The target is a CbrC family protein from Hujiaoplasma nucleasis, possibly a single domain of it.

Target sequence: MQKHFSTKKRYLTDDEKRKRAIEFNEFCLDIEKVDVEEFVKSDIFDETIELKCLDCGFQEEIDYDIVSECWDTFMSDYPVSYCLKCNTSDVVPLDVYNRLKK

The site spans helices, strands and loops. Its helical residues include Arg20, Phe24, Phe27, Phe39 and Ile66, while the strands contribute Phe45 to Thr48 and Glu60 to Asp63. The binder is a 118-residue nanobody, and both chains are numbered sequentially, with no antibody numbering scheme.

Starting design: QVQLVEYGGGSVQAGGYLRLSCVASGSYFSSYIVGWYRQAPGKERELVASINSYGITDYADSVKGRFTISRDNAKNTVYLQMNSLKPEDTAVYYCAAYYSPRSRNSYWGQGTQVTVSS

Structure prediction before any mutation:
């Protein structure tokens, strides 16, 4: 996937993966429970993206997994979302914000 | 990011009913798993009910048949209908949301008090 924006990645240790899987299993539905040791074997990392509202300037860091899952790449070359502060649909990646406001 | 606010708490007599609302702001709420937790003074927080993005639900044994969780994604709201309330249901009720074990964030509301008197 070609990106017009950057993300931050941090790989988890086995201990961090195990803690996360155990905590998730305490929260989730029975049908959603994960096998803890299979989860620890997976190649996962935290990935985040900085988003900024073109209308009000509200900025936040959010998990990229959900942003990428909801992004319609046929509609745009970058994700667009609603602003938590002003409820507009003008929140874009910070890199995109900086290019558009230049 | 998701901000969650609980509504609908209050005082009611045993045998009564209440409906709690968890109202979210922000994108992606329809994709989150949402759960209701409760915590009474001096007790551990416990999961009461949860609902996933497909509408599939799960309940603690102590509330099955009395409580119903539901969601309205158009209103970014998850409800907890509490029927046949008992004094042991007295607690602060919290809603919480998460996407997956691969996400670093879970989000919690501030809680709403439910008090059931004899």
């Amino acid at each position: 996937m070609q990106k017009h924006f950057s993300t931050k990645k941090r790989y988890l240790t086995d201990d961090e993966k195990r803690k996360r899987a155990i905590e998730f299993n305490e929260f989730c539905l029975d049908i959603e429970k994960v096998d803890v040791e299979e989860f620890v074997k997976s190649d996962i990392f935290d990935e985040t993206i900085e988003l900024k509202c073109l209308d009000c300037g509200f900025q936040e860091e959010i998990d990229y997994d959900i942003v990428s899952e909801c992004w319609d790449t046929f509609m745009s070359d970058y994700p667009v979302s609603y602003c938590l502060k002003c409820n507009t649909s003008d929140v874009v990646p910070l890199d995109v914000y900086n290019r558009l406001k230049k | 990011q998701v901000q969650l606010v609980e509504y609908g708490g209050g005082s009611v007599q045993a045998g009564g009913y209440l409906r709690l609302s968890c109202v979210a702001s922000g994108s992606y709420f329809s994709s989150y798993i949402v759960g209701w937790y409760r915590q009474a003074p001096g007790k551990e927080r416990e999961l009461v009910a949860s609902i996933n993005s497909y509408g599939i639900t799960d309940y603690a044994d102590s509330v099955k048949g009395r409580f119903t969780i539901s969601r309205d994604n158009a209103k970014n709201t998850v409800y907890l209908q509490m029927n046949s309330l008992k004094p042991e249901d007295t607690a602060v009720y919290y809603c919480a949301a998460y996407y997956s074990p691969r996400s670093r964030n879970s989000y919690w509301g501030q809680g709403t008090q439910v008090t059931v008197s004899s």

Every structure and every effect on binding described here is computed, and none is measured. The starting design is the current lead at the outset, and the prediction cannot place it reliably on the target.

Trial 1 makes p.Arg102Glu in CDR3, and predicted binding is about the same. The edit reverses a charge, but neither version docks convincingly, so there are no contacts to compare.

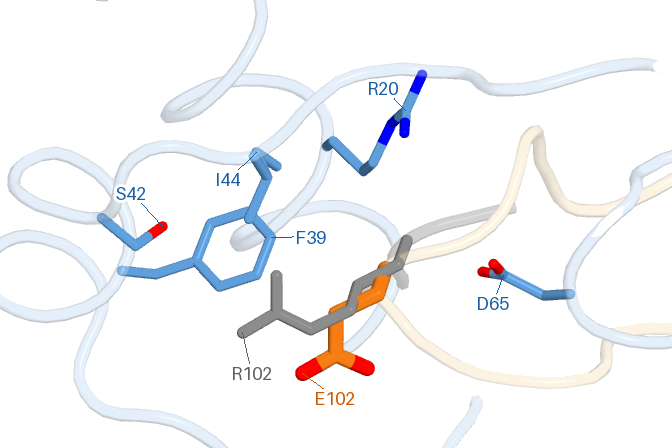
Binder edit p.Arg102Glu near target Arg20, Phe39 and Asp65, with the old side chain gray, the new one orange and target residues blue. Only one of the repeated predictions is pictured each time, with dashes for its possible hydrogen bonds; the discussion ignores those that don't recur across predictions.

Trial 2, p.Ser27Thr in CDR1, scores level with the current lead. Threonine keeps the hydroxyl and adds a methyl group, and the binder's placement remains uncertain.

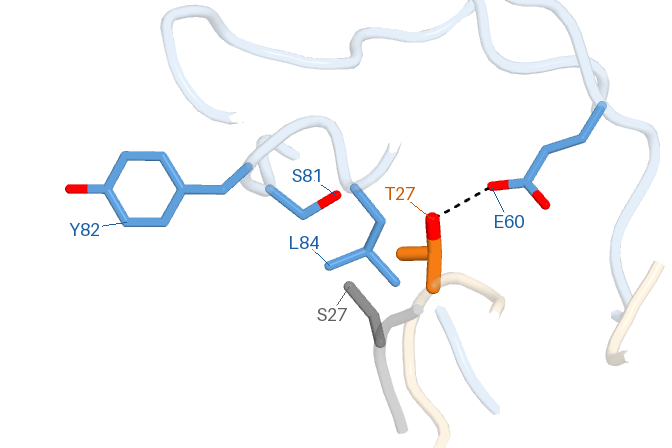
Edit p.Ser27Thr with target Glu60, Ser81, Tyr82 and Leu84.

In trial 3, p.Tyr98Ala/p.Tyr99Arg/p.Arg104Ser is expected neither to help nor to hurt. CDR3 loses two aromatic rings and has its positive charge moved, without settling on the target.

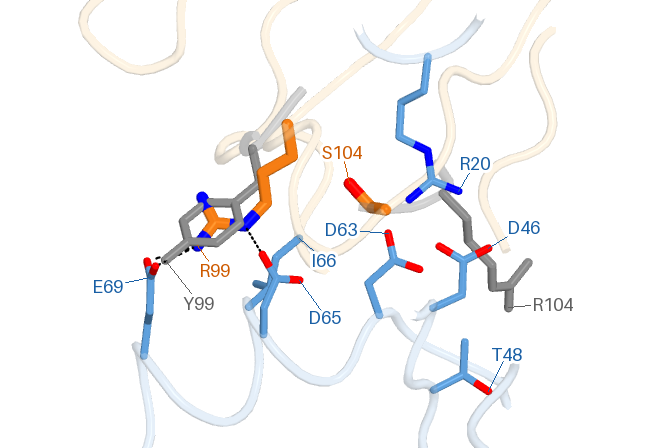
Edits p.Tyr99Arg and p.Arg104Ser with target Asp63, Asp65, Ile66 and Glu69.

Trial 4, p.Tyr28Leu/p.Asp58His, is predicted to bind worse. It removes a ring from CDR1 and an acid from CDR2, but without a trustworthy complex the loss has no structural explanation.

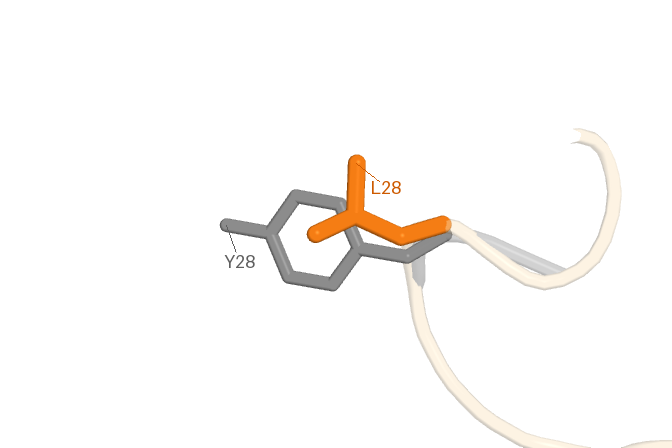
Edit p.Tyr28Leu, with the old binder laid onto the new pose and no target residue near enough to draw.

With p.Ile33Lys/p.Ile56Phe in trial 5, predicted binding hardly moves. Neither the new charge in CDR1 nor the new ring in CDR2 finds an identifiable partner.

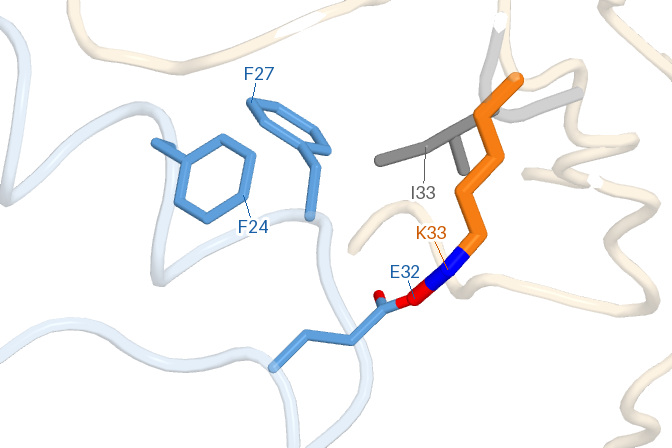
Edit p.Ile33Lys with target Phe24, Phe27 and Glu32.

Trial 6, p.Tyr99Leu/p.Ser103Ala/p.Arg104Tyr, scores below the current lead. CDR3 becomes less polar overall, but the docking is too uncertain to show why that combination fares worse.

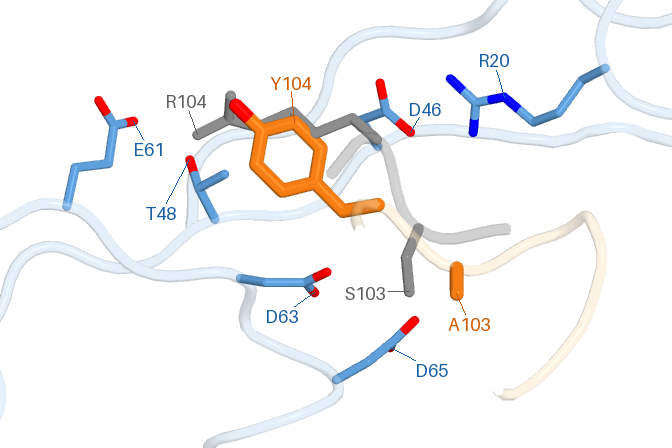
Edits p.Arg104Tyr and p.Ser103Ala with target Arg20, Asp46, Asp63 and Asp65.

Trial 7 brings p.Ser27Gln/p.Ser31Leu/p.Asp58Thr and leaves predicted binding essentially unchanged. Longer side chains in CDR1 and one fewer acid in CDR2 yield no defined interface.

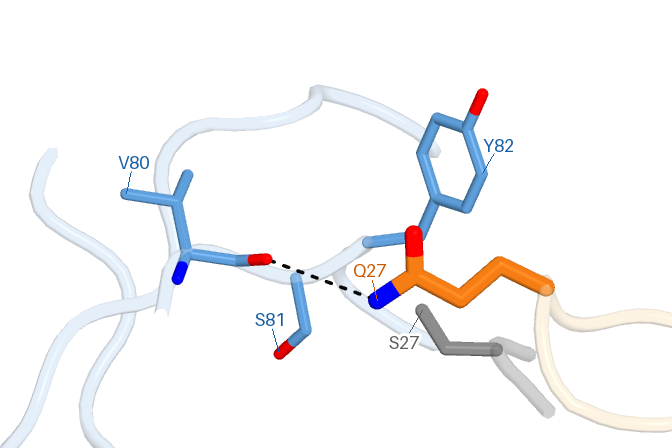
Edit p.Ser27Gln with target Val80, Ser81 and Tyr82.

In trial 8, p.Tyr32Val is predicted to impair binding. As a lone edit it suggests that the ring or hydroxyl of this CDR1 tyrosine is useful, although neither model offers dependable contacts.

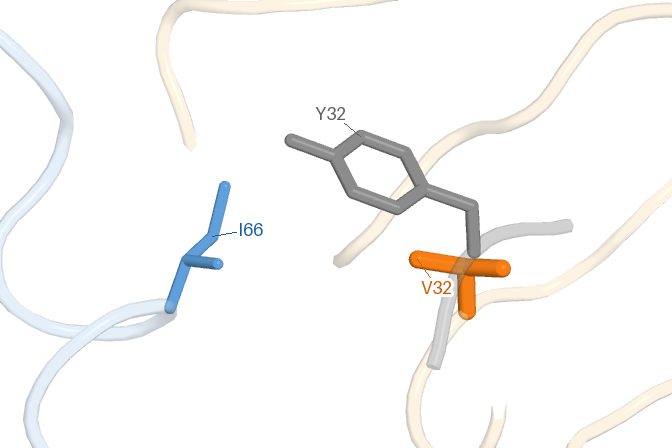
Edit p.Tyr32Val with target Ile66.

Trial 9, p.Ile56Val, scores about the same as the current lead. Trimming one carbon from this CDR2 side chain leaves the binding mode unresolved.

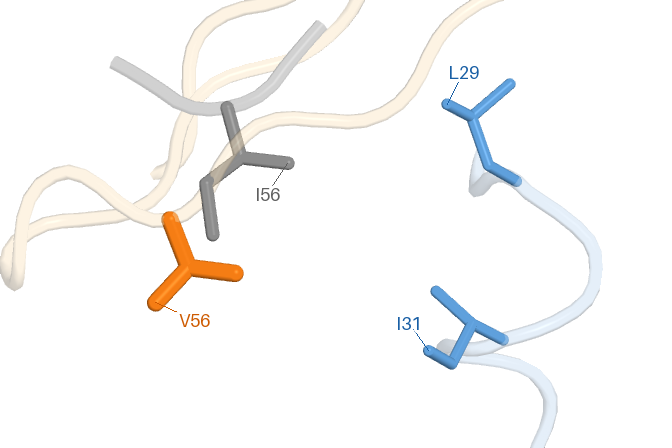
Edit p.Ile56Val with target Leu29 and Ile31.

For p.Tyr28Phe/p.Ser31Leu in trial 10, predicted binding is much as before. CDR1 gives up two hydroxyls and becomes more hydrophobic, yet the binder still has no clear position.

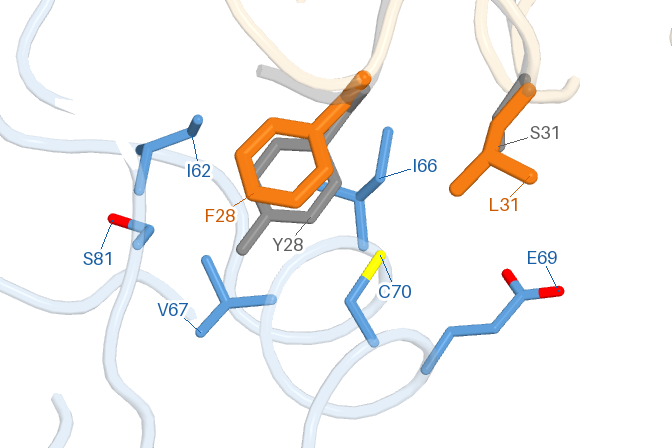
Edits p.Tyr28Phe and p.Ser31Leu with target Ile62, Ile66, Val67 and Cys70.

Trial 11, p.Tyr98Asn/p.Arg102Asn, is expected to hurt. Small amides replace two large CDR3 side chains, and no reliable contacts account for the drop. The starting design remains the current lead.

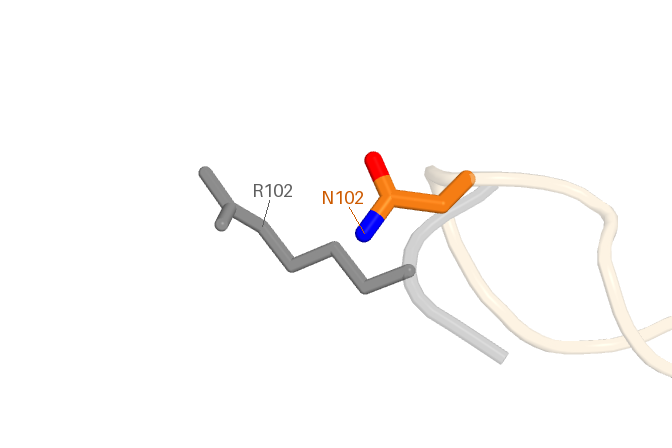
Edit p.Arg102Asn, with the old binder laid onto the new pose and no target residue within drawing range.

Trial 12, p.Tyr28Ile/p.Arg102Tyr/p.Arg104Ser, is predicted to bind better and becomes the current lead. Where there was no defined interface, binder Ile28 now rests against target Ile66, Tyr102 lies on target Phe39 and Ile44, and Ser104 sits against target Asp63.

CDR1 and CDR3 thus reach separate hydrophobic patches, which may be what fixes the orientation. A tyrosine ring plausibly suits Phe39 and Ile44 better than the arginine, glutamate or asparagine tried at position 102. Still, no edit here is isolated, and Ser104 brought no gain among its different companions in trial 3.

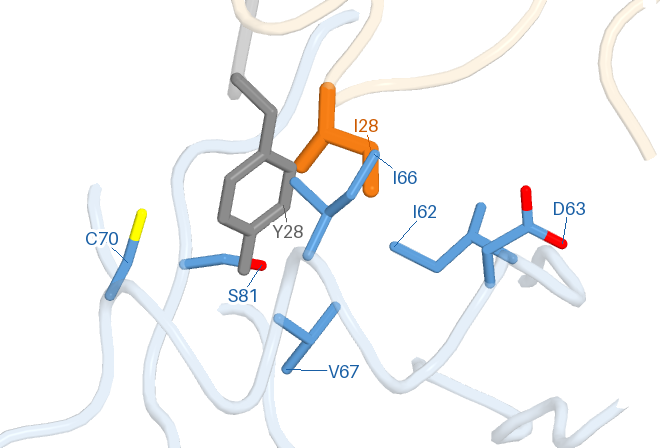
Edit p.Tyr28Ile with target Ile62, Ile66, Val67, Cys70 and Ser81.

Trial 13 adds p.Ile28Phe/p.Tyr54Gly, and predicted binding is stronger, so both edits pass into the current lead. Binder Ile28 reached only target Ile66, whereas Phe28 nestles among Ile62, Ile66, Val67, Cys70 and Ser81. Position 54 in CDR2 has no consistent target contact as either tyrosine or glycine.

The broad, nonpolar ring probably fills this largely hydrophobic pocket more completely, though an indirect effect of Gly54 cannot be excluded. Phe28 gave no gain alongside Leu31 in trial 10, so its value seems to depend on the rest of the binder, perhaps on CDR3 already being seated.

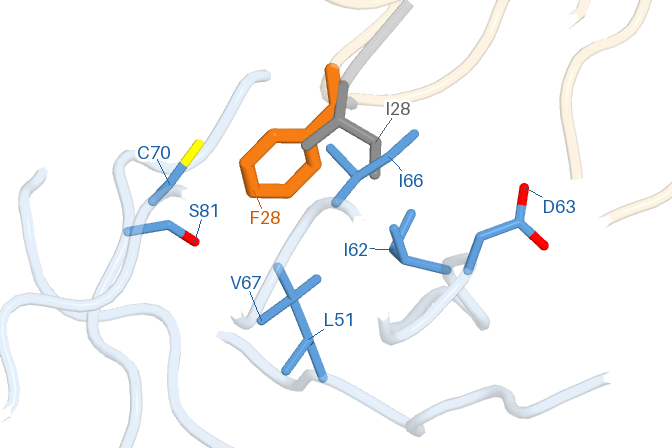
Edit p.Ile28Phe with target Leu51, Ile62, Ile66, Val67, Cys70 and Ser81.

Trial 14, p.Tyr99Asp/p.Tyr107Phe in CDR3, scores far below the current lead. Binder Tyr99 lay against target Asp65 and Ile66 and hydrogen-bonded to Glu69, while Tyr107 hydrogen-bonded to target Asp63. The variant no longer docks reliably.

Aspartate at position 99 would bring a negative charge to an already acidic surface, and phenylalanine at 107 lacks the hydroxyl that can bond to Asp63. Either change, or both, could explain the loss.

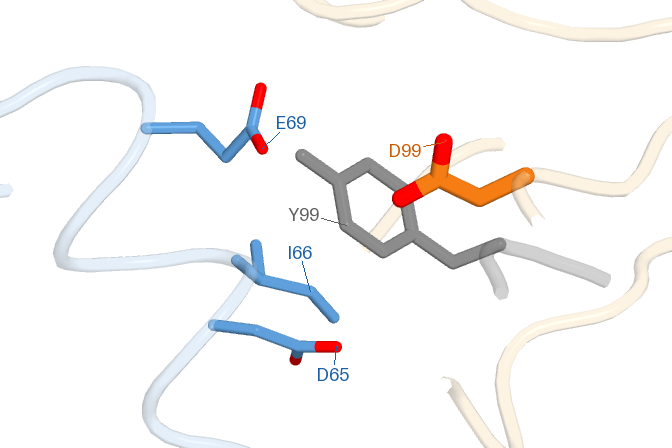
Edit p.Tyr99Asp with target Asp65, Ile66 and Glu69.

With p.Ser104Ala/p.Tyr107Glu in trial 15, predicted binding is far weaker. Binder Ser104 touched target Asp63, but Ala104 lies against target Asp46 and bonds to it through its own backbone. Glu107 loses the tyrosine's bond to Asp63 and finds no lasting partner.

The disturbance spreads: binder Tyr32 loses its bond to target Asp63, Asn105 its bond to Arg20, and Ser106 its contact with Phe27. A new bond from the backbone of binder Ser103 to target Arg20 does not compensate. Repulsion between Glu107 and Asp63 may displace the loop, though Ala104 could contribute. Both large losses involving position 107 remove its hydroxyl, which is suggestive but not proof.

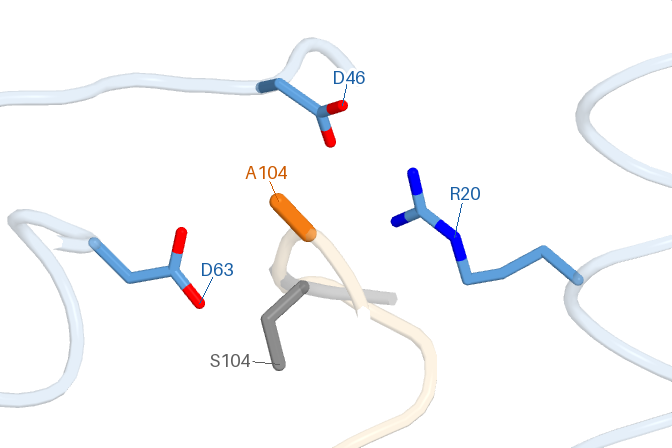
Edit p.Ser104Ala with target Arg20, Asp46 and Asp63.

Trial 16, p.Ser103Arg, is predicted to improve binding by a large margin and becomes the current lead. Binder Ser103 touched and hydrogen-bonded to target Asp65. Arg103 gives up that bond but keeps the contact, lies along target Phe45, and hydrogen-bonds to the backbone of Asp43. Its own main chain bonds to that of target Glu47, and binder Tyr102 gains a similar bond to Phe45.

CDR3 now pairs with a target strand, much like an added edge of a β-sheet. The gain belongs to this edit alone, and a likely reason is that the long side chain anchors the loop in register. Positive charge should also suit these acidic surroundings, although the model shows no salt bridge for Arg103.

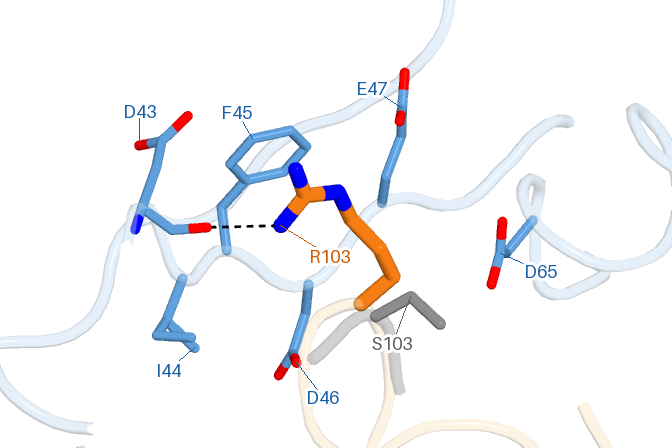
Edit p.Ser103Arg with target Asp43, Phe45, Glu47 and Asp65.

In trial 17, p.Phe28Leu/p.Tyr98Lys/p.Ser104Arg is predicted to bind far worse. Binder Phe28 filled the pocket around target Ile66, Tyr98 lay against Phe24, Phe27 and Glu32 and bonded to that glutamate, and Ser104 touched Asp63. After the edits, the binder's placement becomes uncertain.

Lysine and arginine might look well matched to Glu32 and Asp63. However, lysine cannot reproduce the tyrosine's aromatic packing, arginine may crowd the space serine occupied, and leucine offers the pocket less surface. These costs cannot be separated, but added positive charge does not outweigh them.

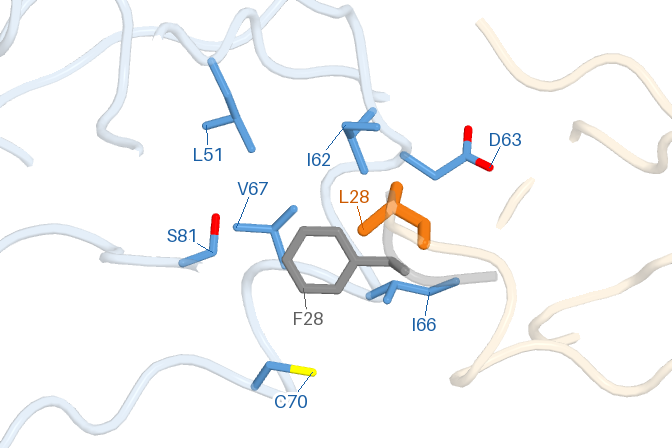
Edit p.Phe28Leu with target Ile62, Ile66, Val67 and Cys70, the variant laid onto the earlier design's pose.

Trial 18, p.Phe28Glu/p.Ser50Lys/p.Arg103Thr, is expected to hurt badly. Binder Phe28 and Arg103 both made extensive contacts, while Ser50 in CDR2 only grazed target Leu29. No credible complex survives the change.

Glutamate would put a charge into the hydrophobic pocket, and threonine is probably too short to stretch along Phe45 to Asp43. Lys50 may add to the damage, but its share is unknown.

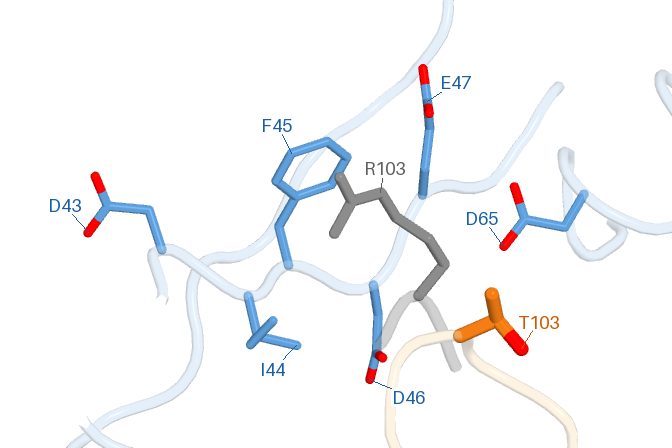
Edit p.Arg103Thr with target Asp43, Phe45, Glu47 and Asp65.

The best design overall is that of trial 16, which carries p.Tyr28Phe/p.Tyr54Gly/p.Arg102Tyr/p.Ser103Arg/p.Arg104Ser. It is predicted to bind far better than the start, and its interface is modelled with confidence.

Final design: QVQLVEYGGGSVQAGGYLRLSCVASGSFFSSYIVGWYRQAPGKERELVASINSGGITDYADSVKGRFTISRDNAKNTVYLQMNSLKPEDTAVYYCAAYYSPYRSNSYWGQGTQVTVSS

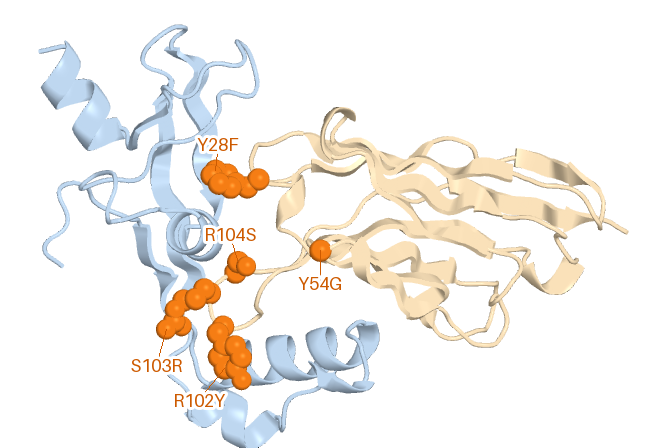
The whole final complex, with the target pale blue, the binder pale orange and side chains that differ from the start as orange spheres.

The predictions favor a binder that covers this target's hydrophobic patches with rings and meets its acids with hydrogen-bond donors. They favor phenylalanine at binder position 28 for the pocket around target Ile66, and tyrosine at 102 for target Phe39 and Ile44. Arginine at 103, with its accompanying backbone pairing to target Phe45 and Glu47, has the clearest support. A small serine at 104 fits beside target Asp63.

Several original binder residues also carry the modelled interface. Tyr32 and Tyr107 bond to target Asp63, Tyr98 meets Phe24, Phe27 and Glu32, and Tyr99 covers Asp65 and Ile66. Pro101 and Asn105 engage target Arg20, and Ser27 bonds to Glu60. From the framework, Tyr37 and Trp108 meet target Phe27, Arg45 forms a salt bridge with Glu26, and Gln1 pairs with the backbone of Glu61. CDR2 contributes little direct contact.

The predictions disfavor acids at binder positions 28, 99 and 107, stripping the interface tyrosines of their rings or hydroxyls, shortening Arg103, and trading aromatic packing for positive charge. Most of these warnings come from combined edits, so they are firmer as a pattern than for any single position.